Designing a minibinder against a Rhizobium acetyltransferase

This site on an acetyltransferase from Rhizobium poses a problem of mixed chemistry. Its strands display aromatic and aliphatic side chains among small serines, an alanine and a glycine, while the surrounding loops carry several charges, mostly positive. A binder has to cover the nonpolar surface without burying polar groups that have no partner.

Target sequence: MSFLRSGREERRLASFLAVVDDEIAGSVSCQLHQSPFPEVIRPEQRLHGYIWSVYVAEAFRRRDIALALTNRAVDYLKSIGCTTAVIHASDAGEPVYRSVGFELAKEMRLKFPAK

Starting binder, 82 residues: GSPPLVEVKRGDLKVEFDGKIMRPFLDDKEVESFPADLNDLEDSLERMAGALMFAALKEGRDVQKTADSIFSISEELREKLN

All structures and binding effects here are computed rather than measured, and they may be mistaken.

The binder starts with two helices against the site. Helix 1 runs past target His88, Trp52, Tyr55 and Ile24, and helix 2 meets target Leu13, Gln31 and Trp52. Each round makes one or more replacements in the best binder so far, called the template, and is judged against it.

1. Q: How would Leu57 to Glu and Lys58 to Leu change the interaction with the target? A: They are predicted to weaken it greatly. In helix 1, Leu57 rests against target Ser15 and Leu17. Glu57 hydrogen-bonds to the serine and still meets the leucine, while Leu58 keeps the lysine's contact with target Ile24. A carboxylate beside a nonpolar side chain may cost more than its hydrogen bond repays, although neither replacement is tested alone.

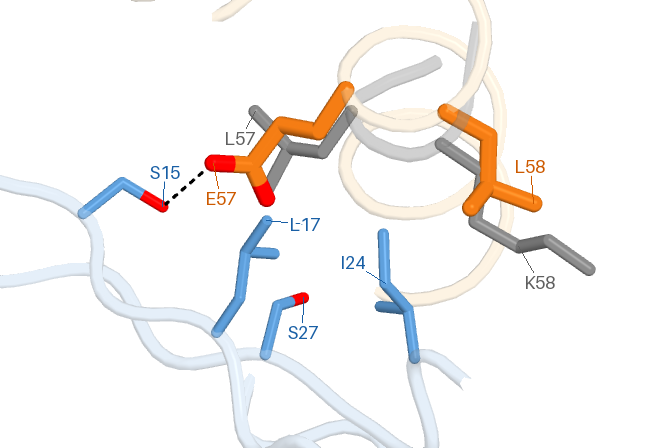
Leu57 to Glu and Lys58 to Leu, with old side chains gray, new ones orange, and target Ser15, Leu17, Ile24 and Ser27 blue. Here and below, any dashes link polar atoms that lie close in one sampled model; the text goes by what most predictions agree on, which may be fewer bonds.

2. Q: Is Glu42 to Gly with Phe54 to Gln a favourable change for binding? A: No, the prediction is strongly unfavourable. In the template's helix 1, Glu42 only grazes target His88 and Arg109, but Phe54 covers target Ile24, Ala25, Gly26, Tyr55 and Ala57. The variant cannot be placed reliably on the target. Losing the ring is a plausible cause, though glycine may also loosen the helix.

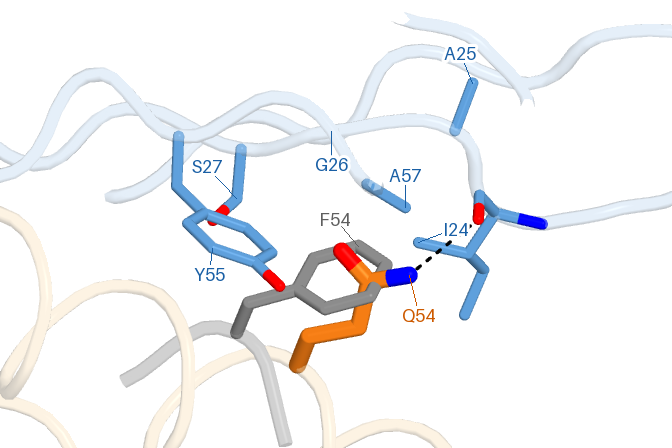
Phe54 to Gln, with target Ile24, Ala25, Gly26, Tyr55 and Ala57.

3. Q: Do Gly50 to Lys and Ala51 to Val strengthen binding? A: No, predicted binding gets weaker. Gly50 in helix 1 lies just within reach of target Ser53 and Tyr55, and Lys50 presses against both. Val51 has less contact with that tyrosine than alanine has, and binder Glu46 trades its hydrogen bond to the target Ser53 backbone for one to His88. The added bulk may disturb how the helix sits.

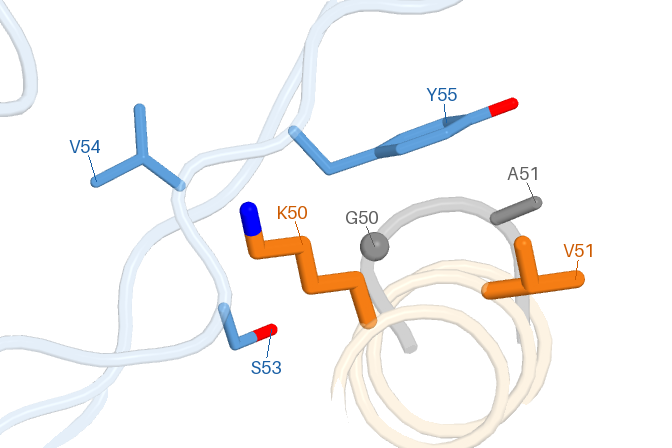
Gly50 to Lys and Ala51 to Val, with target Ser53, Val54 and Tyr55.

4. Q: Is binding increased, decreased or unchanged by Ala51 to Val and Val63 to Phe? A: Greatly decreased, in the model. Val51 stays against target Tyr55. In helix 2, Phe63 keeps the valine's contact with target Leu13 and extends to target Ser15, which binder Leu57 no longer reaches. The ring may crowd its neighbour, but Val51 appears in both this loss and the previous one and could share the blame.

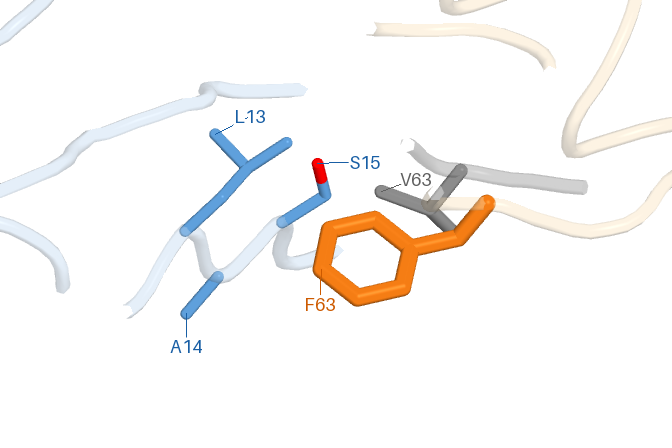
Val63 to Phe, with target Leu13, Ala14 and Ser15.

5. Q: Which binds more strongly, the template or its Glu42 to Asn variant? A: Neither; they are predicted to be about equivalent. Both side chains merely brush target His88 and Arg109, so the charge here seems to matter little. Binder Glu46 loses its hydrogen bond to the target Ser53 backbone, which suggests that this bond is dispensable.

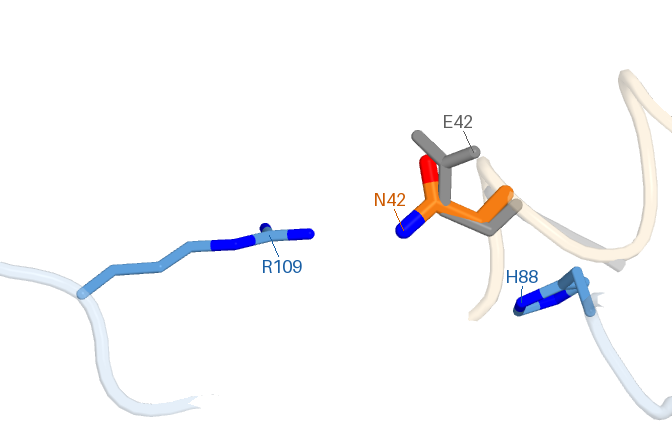
Glu42 to Asn, with target His88 and Arg109.

6. Q: How would Glu46 to Arg and Gly50 to Val change the interaction? A: They are expected to weaken it severely. The template's Glu46 bonds to the target Ser53 backbone and leans on target His88, while the variant has no dependable bound structure. Arginine reverses the charge, and valine adds a branched side chain where helix 1 passes close to the target. Either could be responsible.

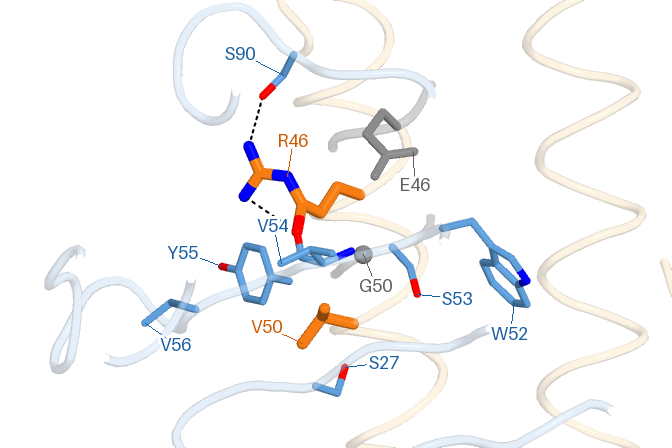
Glu46 to Arg and Gly50 to Val, with target Trp52, Ser53, Tyr55 and Ser90.

7. Q: Could Glu42 to Asp be called a favourable change? A: It is predicted to be neutral. The shorter acid turns a glancing contact with target Arg109 into a salt bridge, while binder Asp43 slips off target Ser90. A new ion pair need not add affinity, perhaps because water already solvates both charges well.

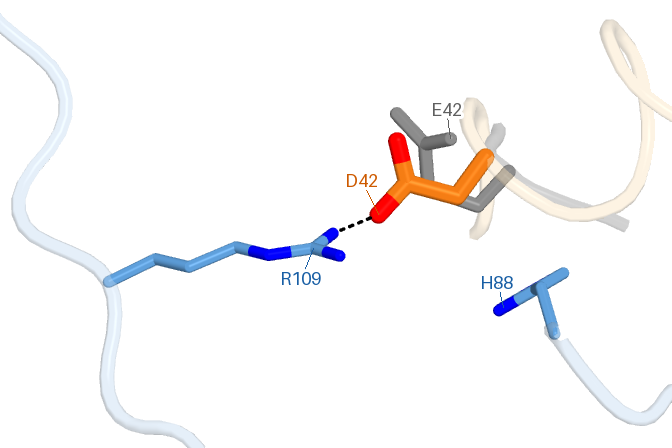
Glu42 to Asp, with target His88 and Arg109.

8. Q: Do Val63 to Leu and Ala67 to Leu strengthen binding? A: No, computed binding gets much weaker. Leu63 keeps target Leu13 and adds Ser6 and Gly7, and Leu67 keeps target Trp52 and adds Arg8 and Leu13. In helix 1, however, Glu46 loses its hold on target Ser53 and His88, and Asp43 leaves target Ser90. Enlarging helix 2 may win local contacts at the expense of the overall fit.

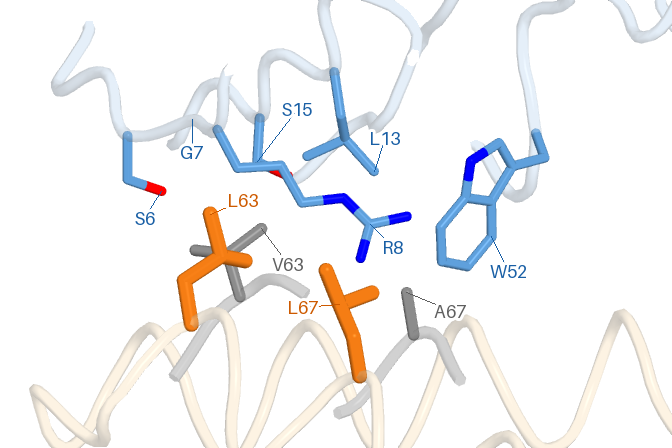
Val63 to Leu and Ala67 to Leu, with target Ser6, Gly7, Arg8, Leu13 and Trp52.

9. Q: Does Met53 to Ile leave binding increased, decreased or unchanged? A: Sharply decreased, by prediction. Both helix 1 side chains touch target Trp52, but with isoleucine, binder Leu57 loses target Ser15, binder Asp43 loses target Ser90, and binder Glu46 changes hydrogen-bond partner. Flexible, unbranched methionine probably fits beside the indole in a way that beta-branched isoleucine cannot.

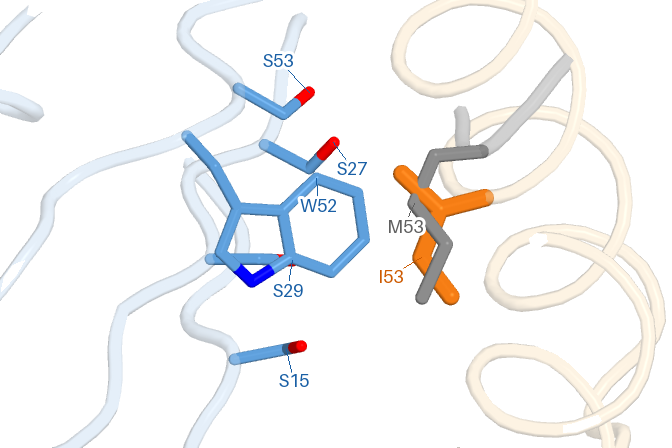
Met53 to Ile, with target Ser15, Ser27, Ser29, Trp52 and Ser53.

10. Q: How does Ala51 to Phe with Phe71 to Arg rank against the template? A: The template is predicted to bind more strongly. Phe51 retains the alanine's contact with target Tyr55. In helix 2, Phe71 lies against target Gln31 and Trp52, whereas Arg71 gives up both and sits near target Arg8. Lost aromatic packing and charge repulsion are likely costs, though the share due to Phe51 is unknown.

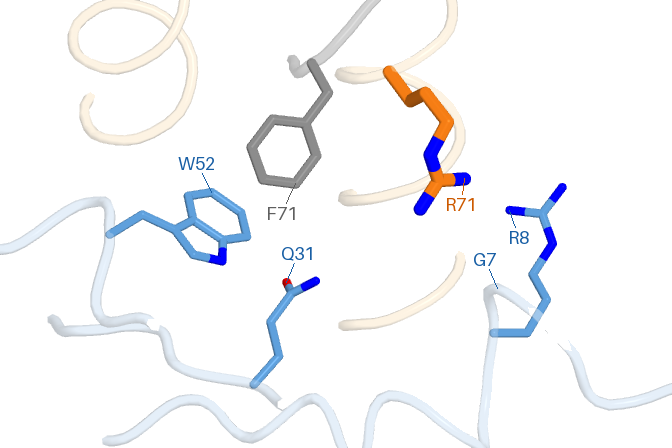
Phe71 to Arg, with target Gly7, Arg8, Gln31 and Trp52.

11. Q: How would Gly50 to Tyr change the interaction? A: It would weaken it greatly, according to the model. No trustworthy bound arrangement emerges, so the new contacts are unknown. Glycine's place beside target Ser53 and Tyr55 probably lacks room for a rigid ring. The flexible lysine of round 3 can at least be accommodated, although that variant also falls short.

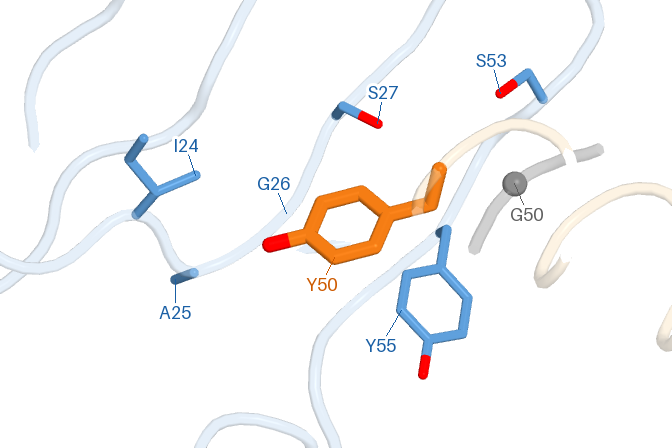
Gly50 to Tyr, with target Gly26, Ser27, Ser53 and Tyr55.

12. Q: Is Asp43 to Asn with Ala49 to Pro favourable for binding? A: The pair is computed to be neither favourable nor harmful. Asp43 hydrogen-bonds to target His88 and touches Ser90, whereas Asn43 only skims target Ala89, Ser90 and Asp91. Pro49 meets target Trp52 as alanine does. Proline usually strains a helix, and the contacts do not explain why it is tolerated here.

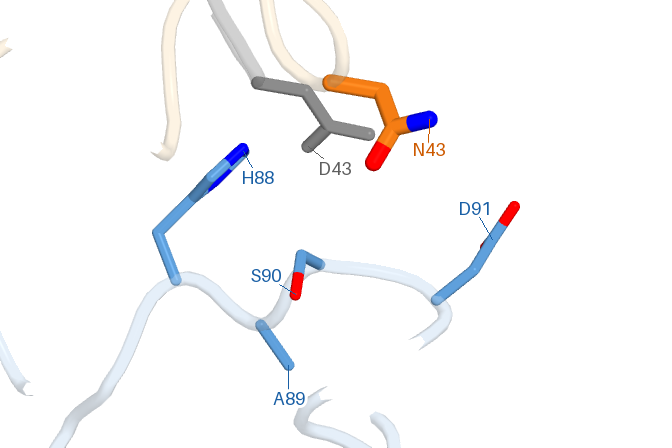
Asp43 to Asn, with target His88, Ala89, Ser90 and Asp91.

13. Q: Does Ala49 to Met strengthen binding? A: Yes, it is predicted to, and this variant becomes the template. Both residues reach from helix 1 to target Trp52, but methionine's longer, polarizable side chain can plausibly cover more of the indole. Binder Phe71 also gains contact with target Tyr50. The gain comes even though binder Glu46 loses its bond to the target Ser53 backbone.

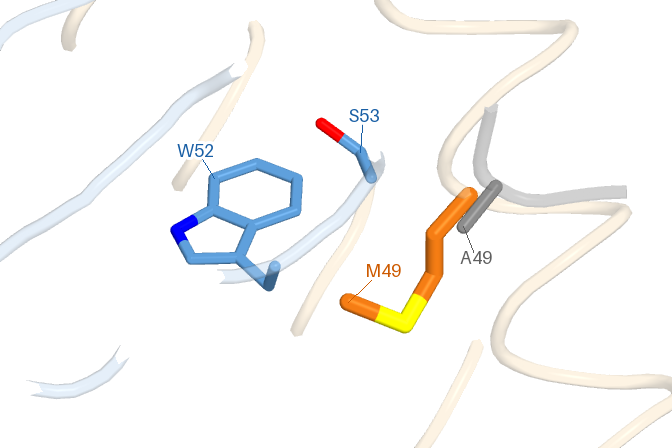
Ala49 to Met, with target Trp52 and Ser53.

14. Q: Is binding increased, decreased or unchanged by Ser2 to Pro and Gln64 to Glu? A: Increased, in the prediction, and both join Met49 in the template. Gln64 in helix 2 hardly reaches target Leu13. Glu64 settles against it and makes a salt bridge and a backbone hydrogen bond with target Arg11. Binder Asp68 pairs with that arginine too, while Phe71 lets go of target Tyr50. Loop position 2 has no lasting target contact before or after, so Glu64 is the likelier contributor, though it is not tested alone.

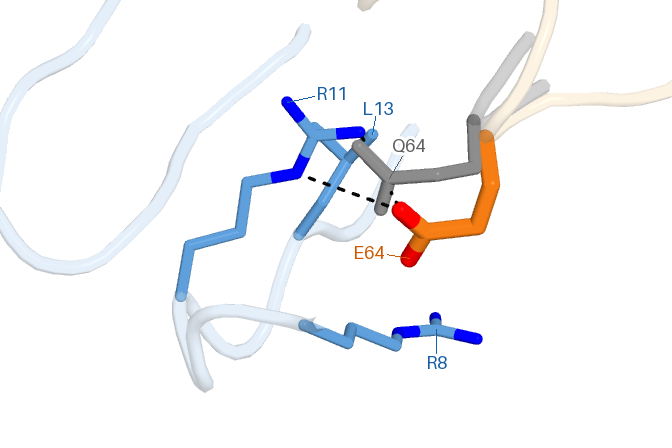
Gln64 to Glu, with target Arg8, Arg11 and Leu13.

15. Q: Which binds more strongly, the template or a variant with Glu32 to Asp and Ser74 to Ala? A: Neither; they look equivalent in the model, and the template stays. In a binder loop, Asp32 keeps the hydrogen bond to target Tyr55 and lies against it. It loses both a salt bridge to target Arg61 and a close approach to target Glu58, changes that may cancel. Position 74 in helix 2 makes no steady contact either way.

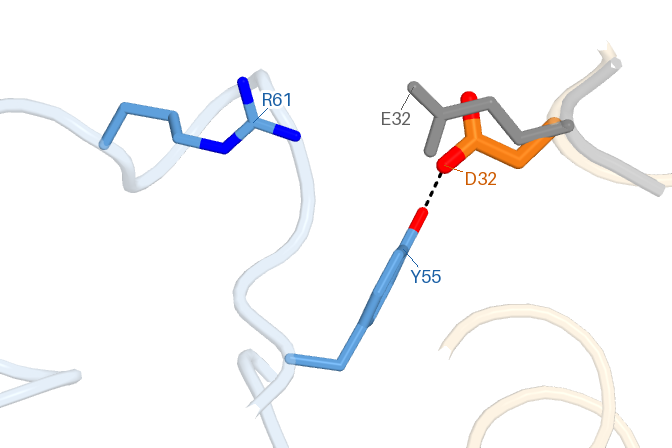
Glu32 to Asp, with target Tyr55 and Arg61.

16. Q: How would Arg47 to Gln and Val63 to Glu change the interaction? A: Little change is predicted, so neither is kept. Gln47 removes a helix 1 positive charge from near target Arg61. Glu63 preserves the contact with target Leu13, adds Ala14, and hydrogen-bonds to the side chain and backbone of target Ser15. These apparent gains may be offset by the cost of stripping water from the carboxylate.

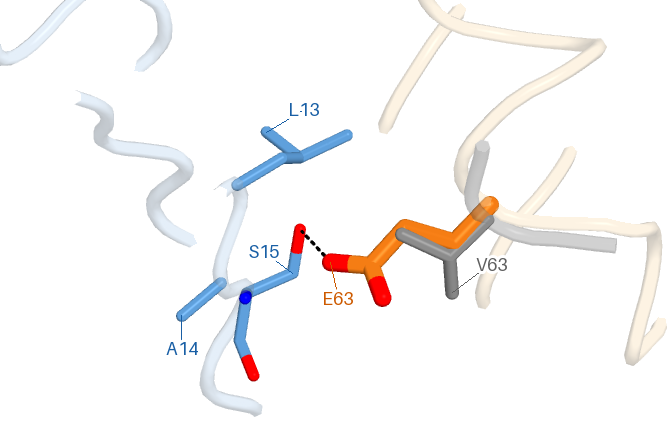
Val63 to Glu, with target Leu13, Ala14 and Ser15.

17. Q: Is Phe54 to Gln, taken alone, a favourable change? A: No, it is predicted to be very unfavourable. Glutamine loses target Ala25 and Gly26 and only grazes Ile24, Tyr55 and Ala57. The binder shifts, and its Glu32 parts from target Tyr55 and Arg61. This isolates a replacement from round 2 and suggests that the broad nonpolar ring anchors helix 1.

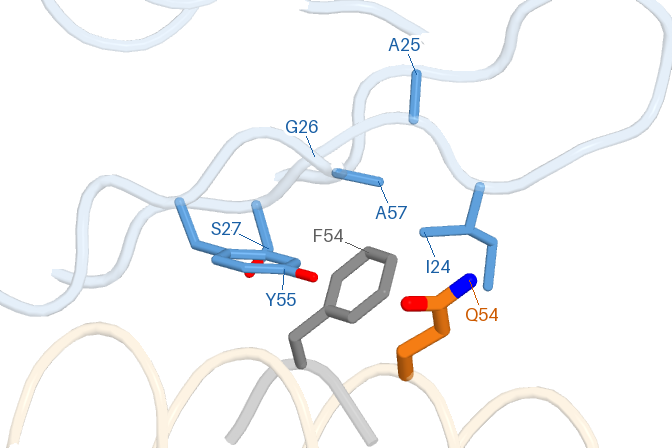
Phe54 to Gln, with target Ile24, Ala25, Gly26, Tyr55 and Ala57.

18. Q: Does Glu32 to Asp alone strengthen binding? A: No, predicted binding stays about the same, and the template is retained. As in round 15, Asp32 holds target Tyr55 while withdrawing from target Arg61 and Glu58. Either acid appears to serve.

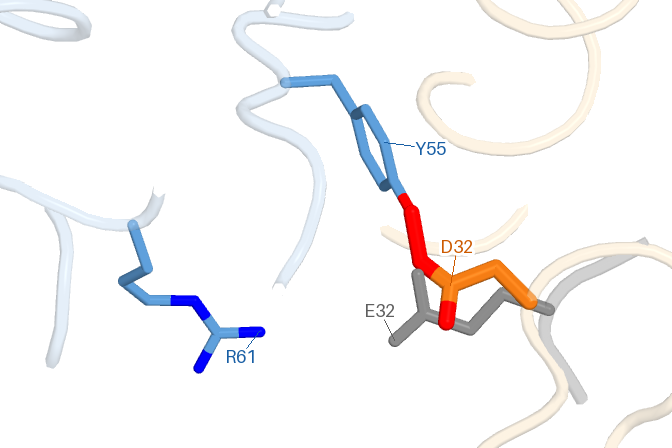
Glu32 to Asp, with target Tyr55 and Arg61.

The best design is the template from round 14, carrying Ser2 to Pro, Ala49 to Met and Gln64 to Glu. It is predicted to bind far better than the starting binder, and its interface is modelled with confidence.

Final sequence: GPPPLVEVKRGDLKVEFDGKIMRPFLDDKEVESFPADLNDLEDSLERMMGALMFAALKEGRDVEKTADSIFSISEELREKLN

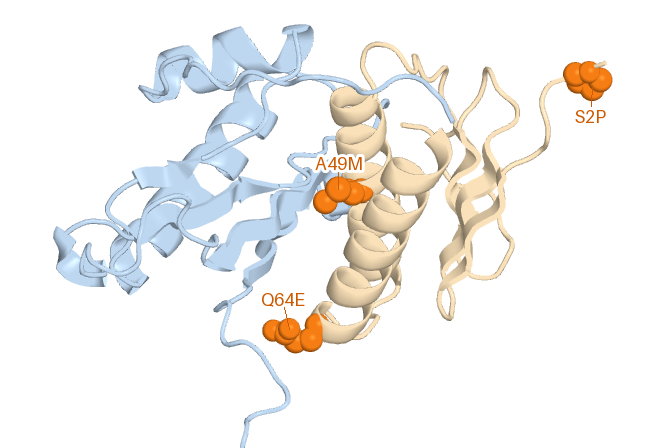
The whole final complex, with the target pale blue, the binder pale orange, and side chains that differ from the start as orange spheres.

The predictions favour a closely fitted nonpolar centre. Binder Phe54 supplies an aromatic ring for the patch around target Gly26, and binder Met49, Met53, Ala67, Ile70 and Phe71 surround target Trp52. Methionine is preferred over alanine at 49 and over isoleucine at 53. Glycine suits binder position 50, and paired replacements argue less directly for keeping Ala51, Leu57, Ala67 and Phe71.

Around that centre, the favoured design sets Glu64 and Asp68 against target Arg11 and keeps Glu46 beside target Tyr50 and His88. Binder positions 32 and 42 accept similar polar residues, and 43, 47 and 63 tolerate the polar replacements tried in pairs.

The predictions argue against a polar residue at binder position 54, beta-branching at 53 and bulk at 50. More tentatively, they disfavour larger hydrophobic residues at 51, 63 and 67, and charge at 57 or 71. Extra contacts, hydrogen bonds or salt bridges do not by themselves bring stronger predicted binding.